User: What surface does this nanobody cover on its target, a bacterial HTH hxlR-type domain-containing protein?

Target: MAGNKFQTQDMMARCVPMTSVQAVLGGKWKILILWYIAFYKVQRFGQLMRRLDGITQSSLTKQLRELEQDGFLHREIYKEIPPKVEYSLTELGQSFTPILNQMMIWSEAHLCPPDYINPFGEDRTLPE

Starting nanobody: EVQLVESGGGLVQAGGSLRLSCVASGIDISNDYLAWYRQPPGNERDWVATIDGGDTLYADSVKGRFTVSRDNAKNTLYLQMNSLEPEDTATYYCWDVDVEIWGQGTLVTVSS

Here is the predicted structure of the unmutated complex.
């Protein structure tokens, strides 16, 4: 089978590791969105709007749809009364939390002023 | 800017029918979980109906009389209200559950 020796060109392009990370997590908001959902476990749209200073409704809608499509977020619909929609991390999203922790620690050491006090204190790291 | 705009309200006699519309702009609502609420004069907002794809749910007080639907090509949610009763008098709101945005509301008055 000729396909067994060669992956499709689309599959080969998607297997470039750092390009793939940039494609799915790049931009201004996605790492922050993952951080808040990981930290608080579950978020609704309105909660994220209040946490992400300066994001527009249309931008947050786009970011959440992309993160769900790319397999990082689970969107749960509750058909109860009143209805709600919640976002949580998938298994893939959870696997990224150690990296988010290292980004936070690195940023505290290198990008924050020397007198910075993290408002989350000792709870500032994600589980694991 | 994301907006939901309701229309189609008005004065109608008991037993009559109205069709409400909710047009969305700034987002595509095709895959969103959508709802209708109503607020009777002097009361809290009450849930009326929800739609998720082809799945619909209704409050007991409106089952069999009201039908929720959507037209994704027009980015519009509808509420068909039949056999209206004076107790249906309220301001009707659409609500996008995904993005947590209310419309401005449209007043429905049912006279006896």
């Amino acid at each position: 089978m000729a396909g067994n020796k060669f992956q499709t060109q689309d599959m080969m392009a998607r297997c470039v590791p750092m390009t793939s990370v940039q494609a799915v997590l790049g931009g201004k908001w996605k790492i922050l969105i993952l951080w808040y959902i990981a930290f608080y476990k579950v978020q609704r749209f309105g909660q994220l709007m209040r946490r992400l200073d300066g994001i527009t409704q249309s931008s947050l809608t786009k970011q959440l749809r992309e993160l769900e499509q790319d397999g990082f977020l689970h969107r749960e619909i509750y058909k109860e009364i009143p209805p709600k929609v919640e976002y949580s991390l998938t298994e893939l999203g959870q696997s990224f939390t150690p990296i988010l922790n290292q980004m936070m620690i690195w940023s505290e050491a290198h990008l924050c002023p020397p007198d910075y006090i993290n408002p989350f204190g000792e709870d500032r790291t994600l589980p694991e | 800017e994301v907006q939901l705009v309701e229309s189609g309200g008005g004065l109608v006699q008991a037993g009559g029918s109205l069709r409400l519309s909710c047009v969305a702009s700034g987002i595509d609502i095709s895959n969103d979980y959508l709802a209708w609420y109503r607020q009777p004069p002097g009361n809290e907002r009450d849930w009326v109906a929800t739609i998720d794809g082809g799945d619909t749910l209704y409050a007991d007080s409106v089952k069999g009389r009201f039908t929720v639907s959507r037209d994704n090509a027009k980015n519009t949610l509808y509420l068909q209200m039949n056999s209206l009763e004076p107790e249906d008098t309220a301001t009707y709101y659409c609500w996008d559950v995904d993005v947590e945005i209310w419309g401005q509301g449209t007043l429905v008055t049912v006279s006896s």

Expert: It covers a helical patch carrying the target's F45, T61 and R65, and neighbouring strands and a loop running from R75 to Y87. The surface mixes hydrophobic side chains with positive charges. All structures and binding effects here are computed predictions, not measurements. Numbering is sequential along each chain, with no antibody scheme.

User: The binder's V99, in CDR3, rests against the target's F45 and T61, while its S30 and Y58 make no steady contact. If I introduce S30T, Y58L and V99I, does binding go down?

Expert: No, predicted binding goes up, and this candidate becomes the incumbent, the design that further mutations build on. I99 keeps the target's F45 but leaves T61, and T30 and L58 have no steady partner. A larger hydrophobic side chain may suit the phenyl ring, but the three mutations' effects cannot be separated.

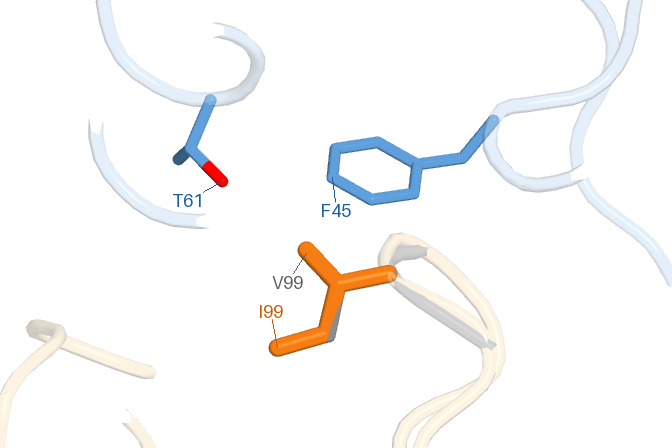
V99I beside the target's F45 and T61, with the old side chain gray, the new one orange and target residues blue. The close-ups each come from a single predicted structure, whose polar contacts are dashed; only those that persist from model to model count as bonds in the text.

User: In CDR1, D32 forms a salt bridge with the target's R65. Which direction does affinity move with D32W?

Expert: Sharply downward in the prediction, so the incumbent stays. No reliable binding arrangement emerges. Tryptophan probably costs the charge pairing while adding a bulky ring that is hard to accommodate.

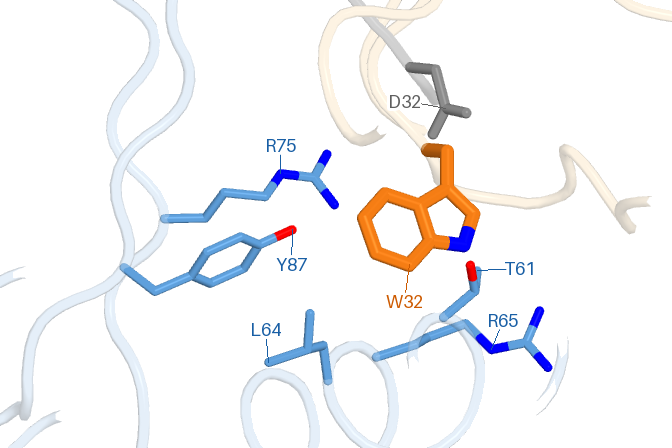
D32W with the target's T61, L64, R65, R75 and Y87.

User: The binder's N31 has a backbone hydrogen bond to the target's R75. Its Y33 lies against the target's I77, K79, P83 and V85, and its D98 pairs with R75 and touches V85. Rate N31P, Y33F and D98E together as positive, negative or null for affinity.

Expert: Strongly negative, by prediction, and none is kept. The candidate cannot be placed on the target with confidence. Proline may distort CDR1, phenylalanine lacks the hydroxyl, and glutamate pushes the charge farther out; any of these could contribute.

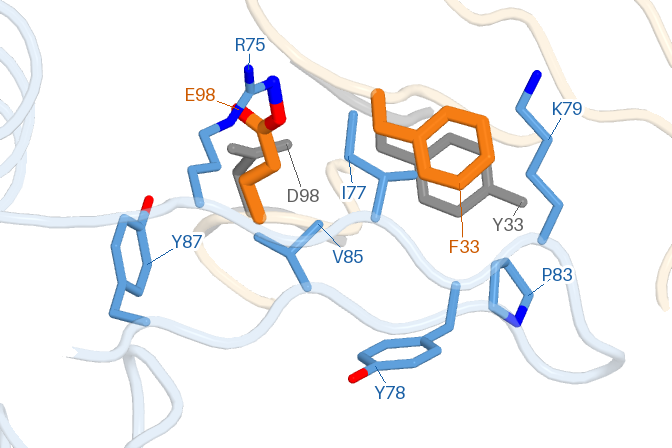
Y33F and D98E near the target's R75, I77, K79, P83 and V85.

User: The incumbent's I99 sits against the target's F45. Does I99A sacrifice binding strength?

Expert: Yes, much of the predicted strength is sacrificed, so I99 stays. Alanine only grazes the target's F45 and Q57, and the binder's E100 loses its packing against the target's R44. A lone methyl group seems too small to cover the phenyl ring.

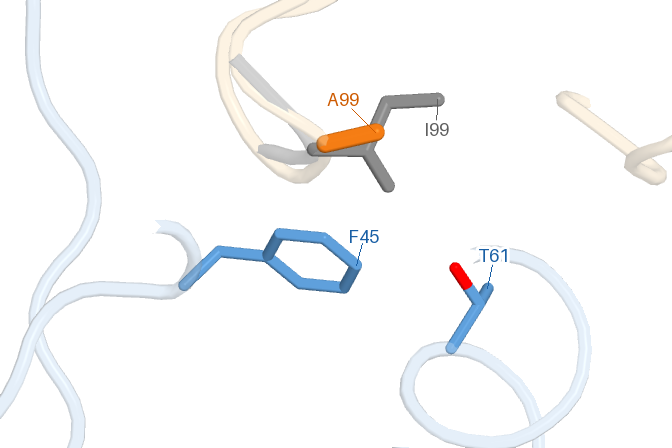
I99A beside the target's F45 and T61.

User: Next door in CDR3, E100 leans on the target's R44, forms a salt bridge with it and hydrogen-bonds to the backbone of G46. If I introduce E100Y, does binding go down?

Expert: Yes, computed binding drops steeply, and E100 remains. There is no dependable pose to inspect. The likely reason is that tyrosine cannot replace a carboxylate that serves both a positive side chain and a backbone group.

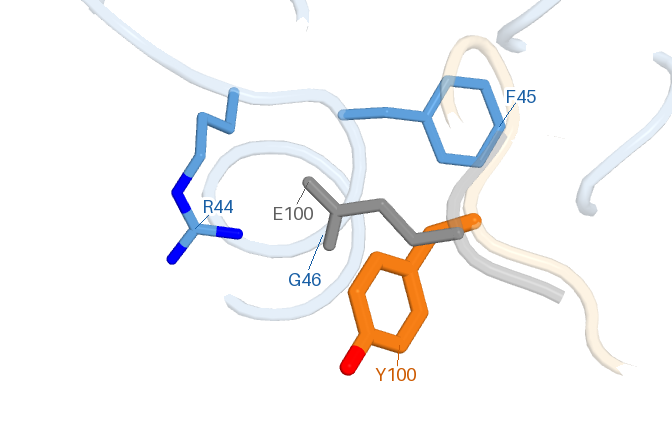
E100Y laid onto the incumbent's pose, with the target's R44, F45 and G46.

User: The binder's D28 has a backbone hydrogen bond to the target's R65, its Y33 covers the patch around the target's I77, and its E100 holds the target's R44 and G46. Which way does affinity move with D28S, Y33T and E100S?

Expert: Far downward, as modelled, leaving the incumbent unchanged. The candidate finds no convincing placement. Giving up an aromatic ring and two negative charges plausibly weakens both packing and attraction to this basic surface.

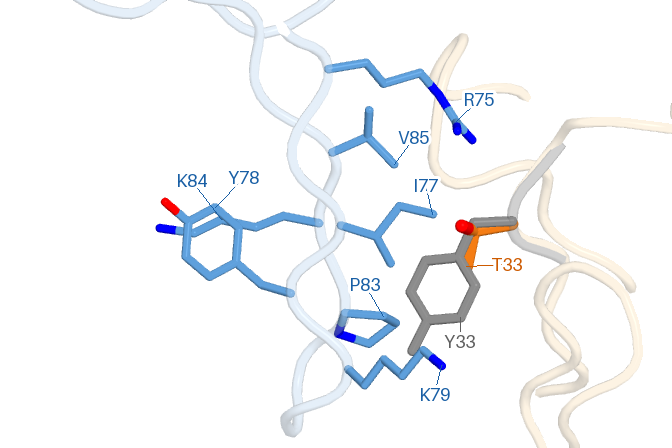
Y33T laid onto the incumbent's pose, near the target's I77, K79, P83 and V85.

User: In CDR2, D52 lies along the target's K79 and forms a salt bridge with it, while G54 has no steady contact. Are D52Y and G54D together positive, negative or null for affinity?

Expert: Positive, the prediction says, and both enter the incumbent. Y52 packs against the target's I77 and hydrogen-bonds to R75. The binder's Y33 also gains packing with the target's Y78 and a hydrogen bond to its backbone. These contacts may outweigh the lost salt bridge, though D54, which restores the loop's negative charge, could share the credit.

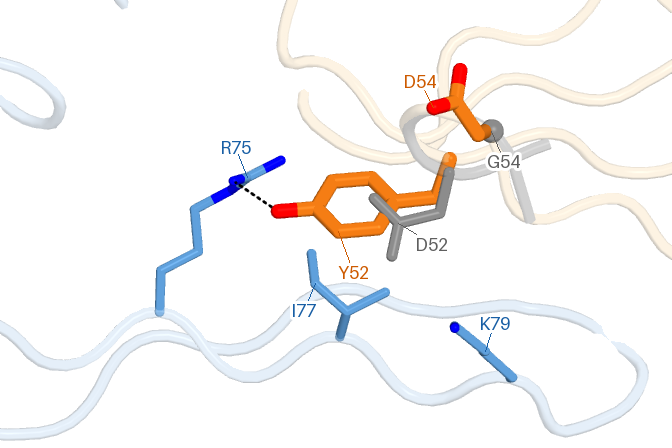
D52Y and G54D with the target's R75, I77 and K79.

User: The binder's N31 has its backbone hydrogen bond to the target's R75, and T50 in CDR2 touches the target's P83. Do N31Y and T50F sacrifice binding strength?

Expert: Yes, a large loss is predicted, and neither is carried forward. The bound arrangement is too uncertain to give contacts. One or both rings may crowd places that suit smaller side chains.

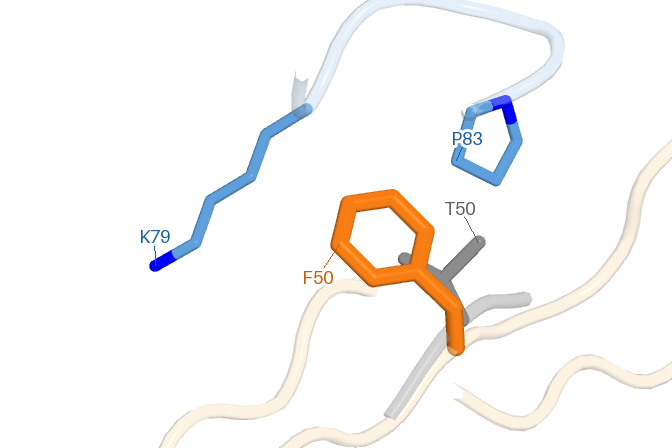
T50F beside the target's K79 and P83.

User: The binder's D28 and N31 make backbone hydrogen bonds to the target's R65 and R75 respectively, and its D98 contacts the target's R75 and V85. If I introduce D28V, N31K and D98R, does binding go down?

Expert: Yes, predicted binding falls a long way, and the incumbent stands. No trustworthy complex forms. Removing two acids and adding two bases probably sets up repulsion with the target's arginines.

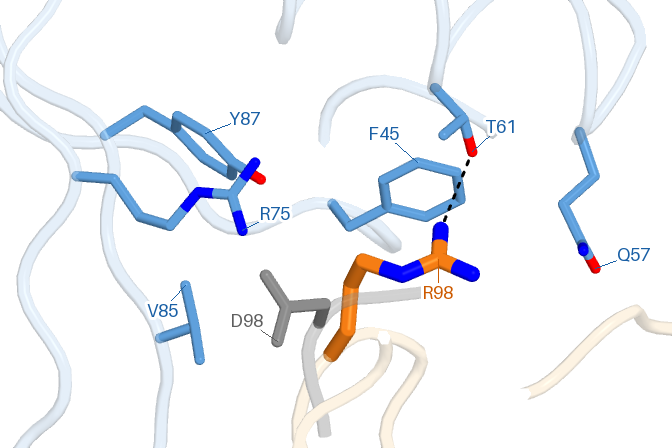
D98R among the target's F45, Q57, T61, R75, V85 and Y87.

User: D98 in CDR3 still forms a salt bridge with the target's R75 and rests on V85. Which direction does affinity take with D98T alone?

Expert: Upward, as computed, so T98 joins the incumbent. It only brushes the target's F45, R75, V85 and Y87, and the binder's Y52 loses its hydrogen bond to R75. The contacts do not explain the gain. One possibility is that a neutral side chain is easier to shield from water here.

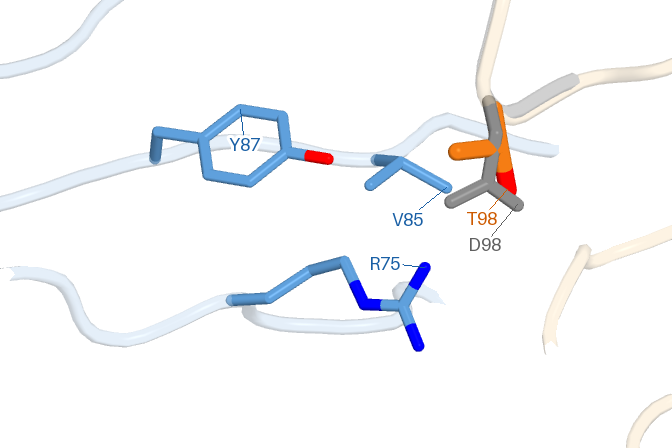
D98T with the target's R75, V85 and Y87.

User: The binder's Y52 now rests on the target's I77, and V97 in CDR3 lies against the target's P83, K84 and V85. Rate Y52V with V97Y as positive, negative or null for affinity.

Expert: Heavily negative in the prediction, so both are dropped. The nanobody sits differently, with V52 against the target's R75 and Y97 still on P83, K84 and V85. Extra bulk at binder position 97 may force the shift, or losing the ring at 52 may allow it.

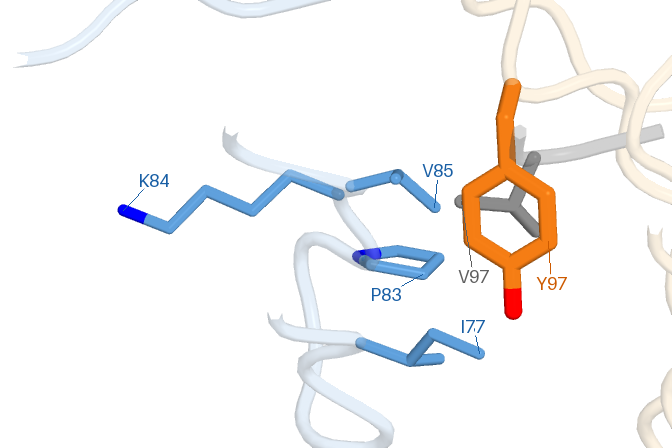
V97Y near the target's I77, P83, K84 and V85.

User: L57 in CDR2 makes only glancing contact with the target's K79. Does L57I sacrifice binding strength?

Expert: No, predicted strength is roughly preserved, but the incumbent keeps L57. Isoleucine meets the target's K79 just as lightly, and the binder's V2 picks up contact with the target's Q57. A similar side chain at the rim apparently changes little.

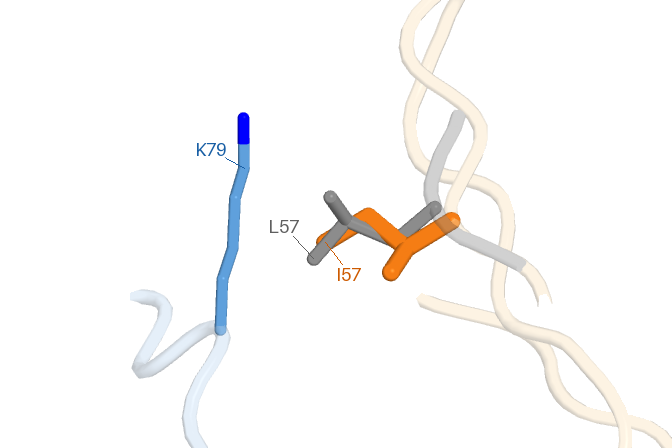
L57I beside the target's K79.

User: The binder's Y33 covers the target's I77, K79, P83 and V85, while its Y52 and I99 meet the target's I77 and F45 respectively. If I introduce Y33D, Y52K and I99N, does binding go down?

Expert: Yes, it is expected to drop severely, and the incumbent holds. The candidate has no well-defined position on the target. Three packing residues become charged or polar, which likely leaves the hydrophobic patches poorly covered.

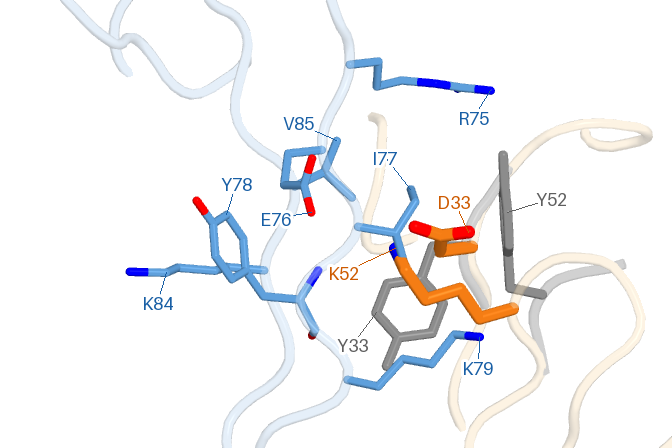
Y33D and Y52K laid onto the incumbent's pose, near the target's R75, I77, K79 and V85.

User: Back at the binder's L57, which skims the target's K79, where does affinity move with L57Y?

Expert: Downward, by prediction, so leucine stays. Tyrosine packs more fully against the target's K79, while the binder's V2 trades the target's S58 for Q57. The ring may nudge the nanobody out of its preferred fit, but the contacts give no clear explanation.

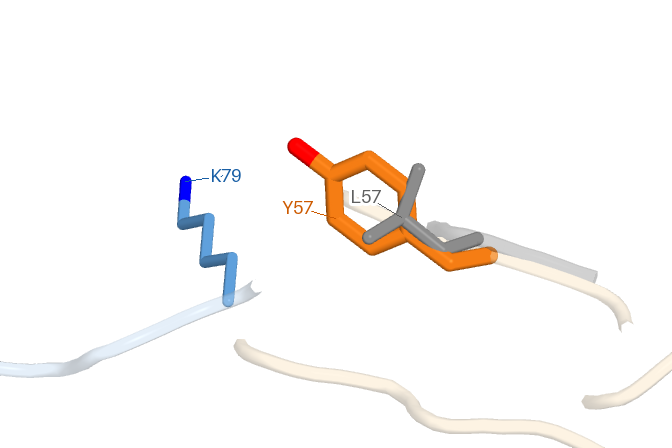
L57Y beside the target's K79.

User: The binder's D28 has its backbone hydrogen bond to the target's R65, and its I99 meets the target's F45. Do D28E and I99A rate as positive, negative or null for affinity?

Expert: Negative by a wide margin, as modelled, and neither is adopted. No pose is reliable enough to interpret. I99A is already damaging alone in an earlier incumbent, so it could account for this, leaving the effect of D28E unknown.

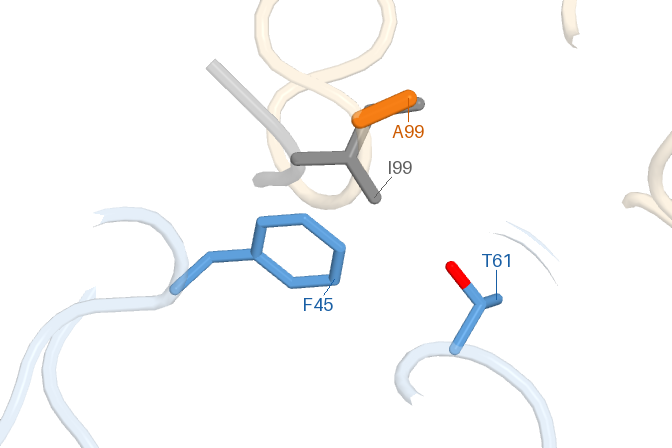
I99A with the target's F45 and T61.

User: The binder's L57 grazes the target's K79, its V97 lies along the target's P83 to V85, and its E100 engages the target's R44 and G46. Do L57Y, V97Y and E100T sacrifice binding strength?

Expert: Yes, a great deal of computed strength is lost, and the incumbent remains. The candidate's placement is uncertain. Threonine cannot form the salt bridge to the target's R44, and the tyrosines may crowd the interface, though only L57Y has a result of its own.

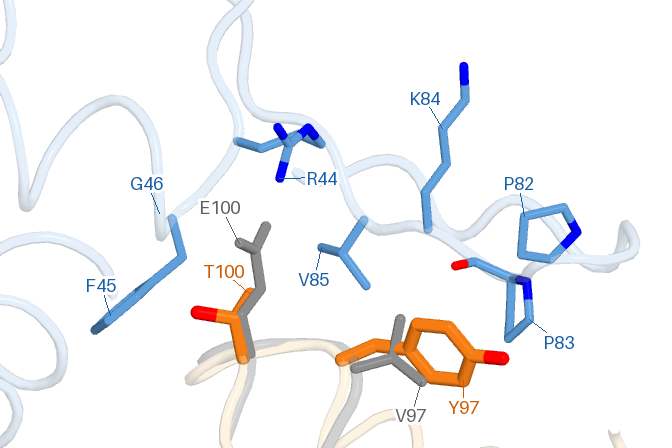
V97Y and E100T laid onto the incumbent's pose, near the target's R44, G46, P83 and V85.

User: Which design comes out best overall?

Expert: The one carrying S30T, D52Y, G54D, Y58L, D98T and V99I. It is predicted to bind far better than the starting nanobody, with moderate confidence in the modelled interface.

Final nanobody: EVQLVESGGGLVQAGGSLRLSCVASGIDITNDYLAWYRQPPGNERDWVATIYGDDTLLADSVKGRFTVSRDNAKNTLYLQMNSLEPEDTATYYCWDVTIEIWGQGTLVTVSS

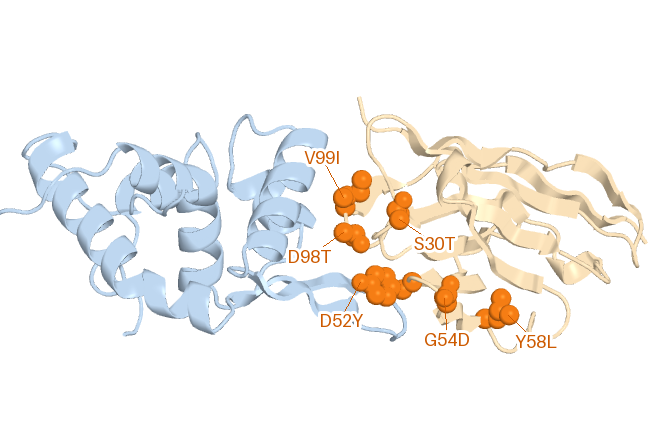
The whole final complex, with the target pale blue, the binder pale orange and side chains that differ from the start as orange spheres.

User: What does this target want from a binder?

Expert: The predictions favor hydrophobic packing flanked by well-placed acids. Single mutations give the clearest support to three binder residues: D32 pairing with the target's R65, E100 engaging the target's R44 and G46 backbone, and a substantial hydrophobic side chain, I99, on the target's F45.

Over the target's strands and loop, the favored design sets Y33 and Y52 against I77, compact T50 and V97 against P83, framework W47 against I81, and acidic D55 against K79. That evidence is weaker, since these binder positions change only in combinations or not at all. At binder position 98, neutral threonine is preferred to aspartate, so not every salt bridge is worth keeping.

The predictions disfavor aromatic replacements for the binder's D32 or E100, alanine at 99 and tyrosine at 57. They also disfavor combinations that add positive charge, strip the rings from 33 or 52, or put bulky rings at 31, 50 or 97.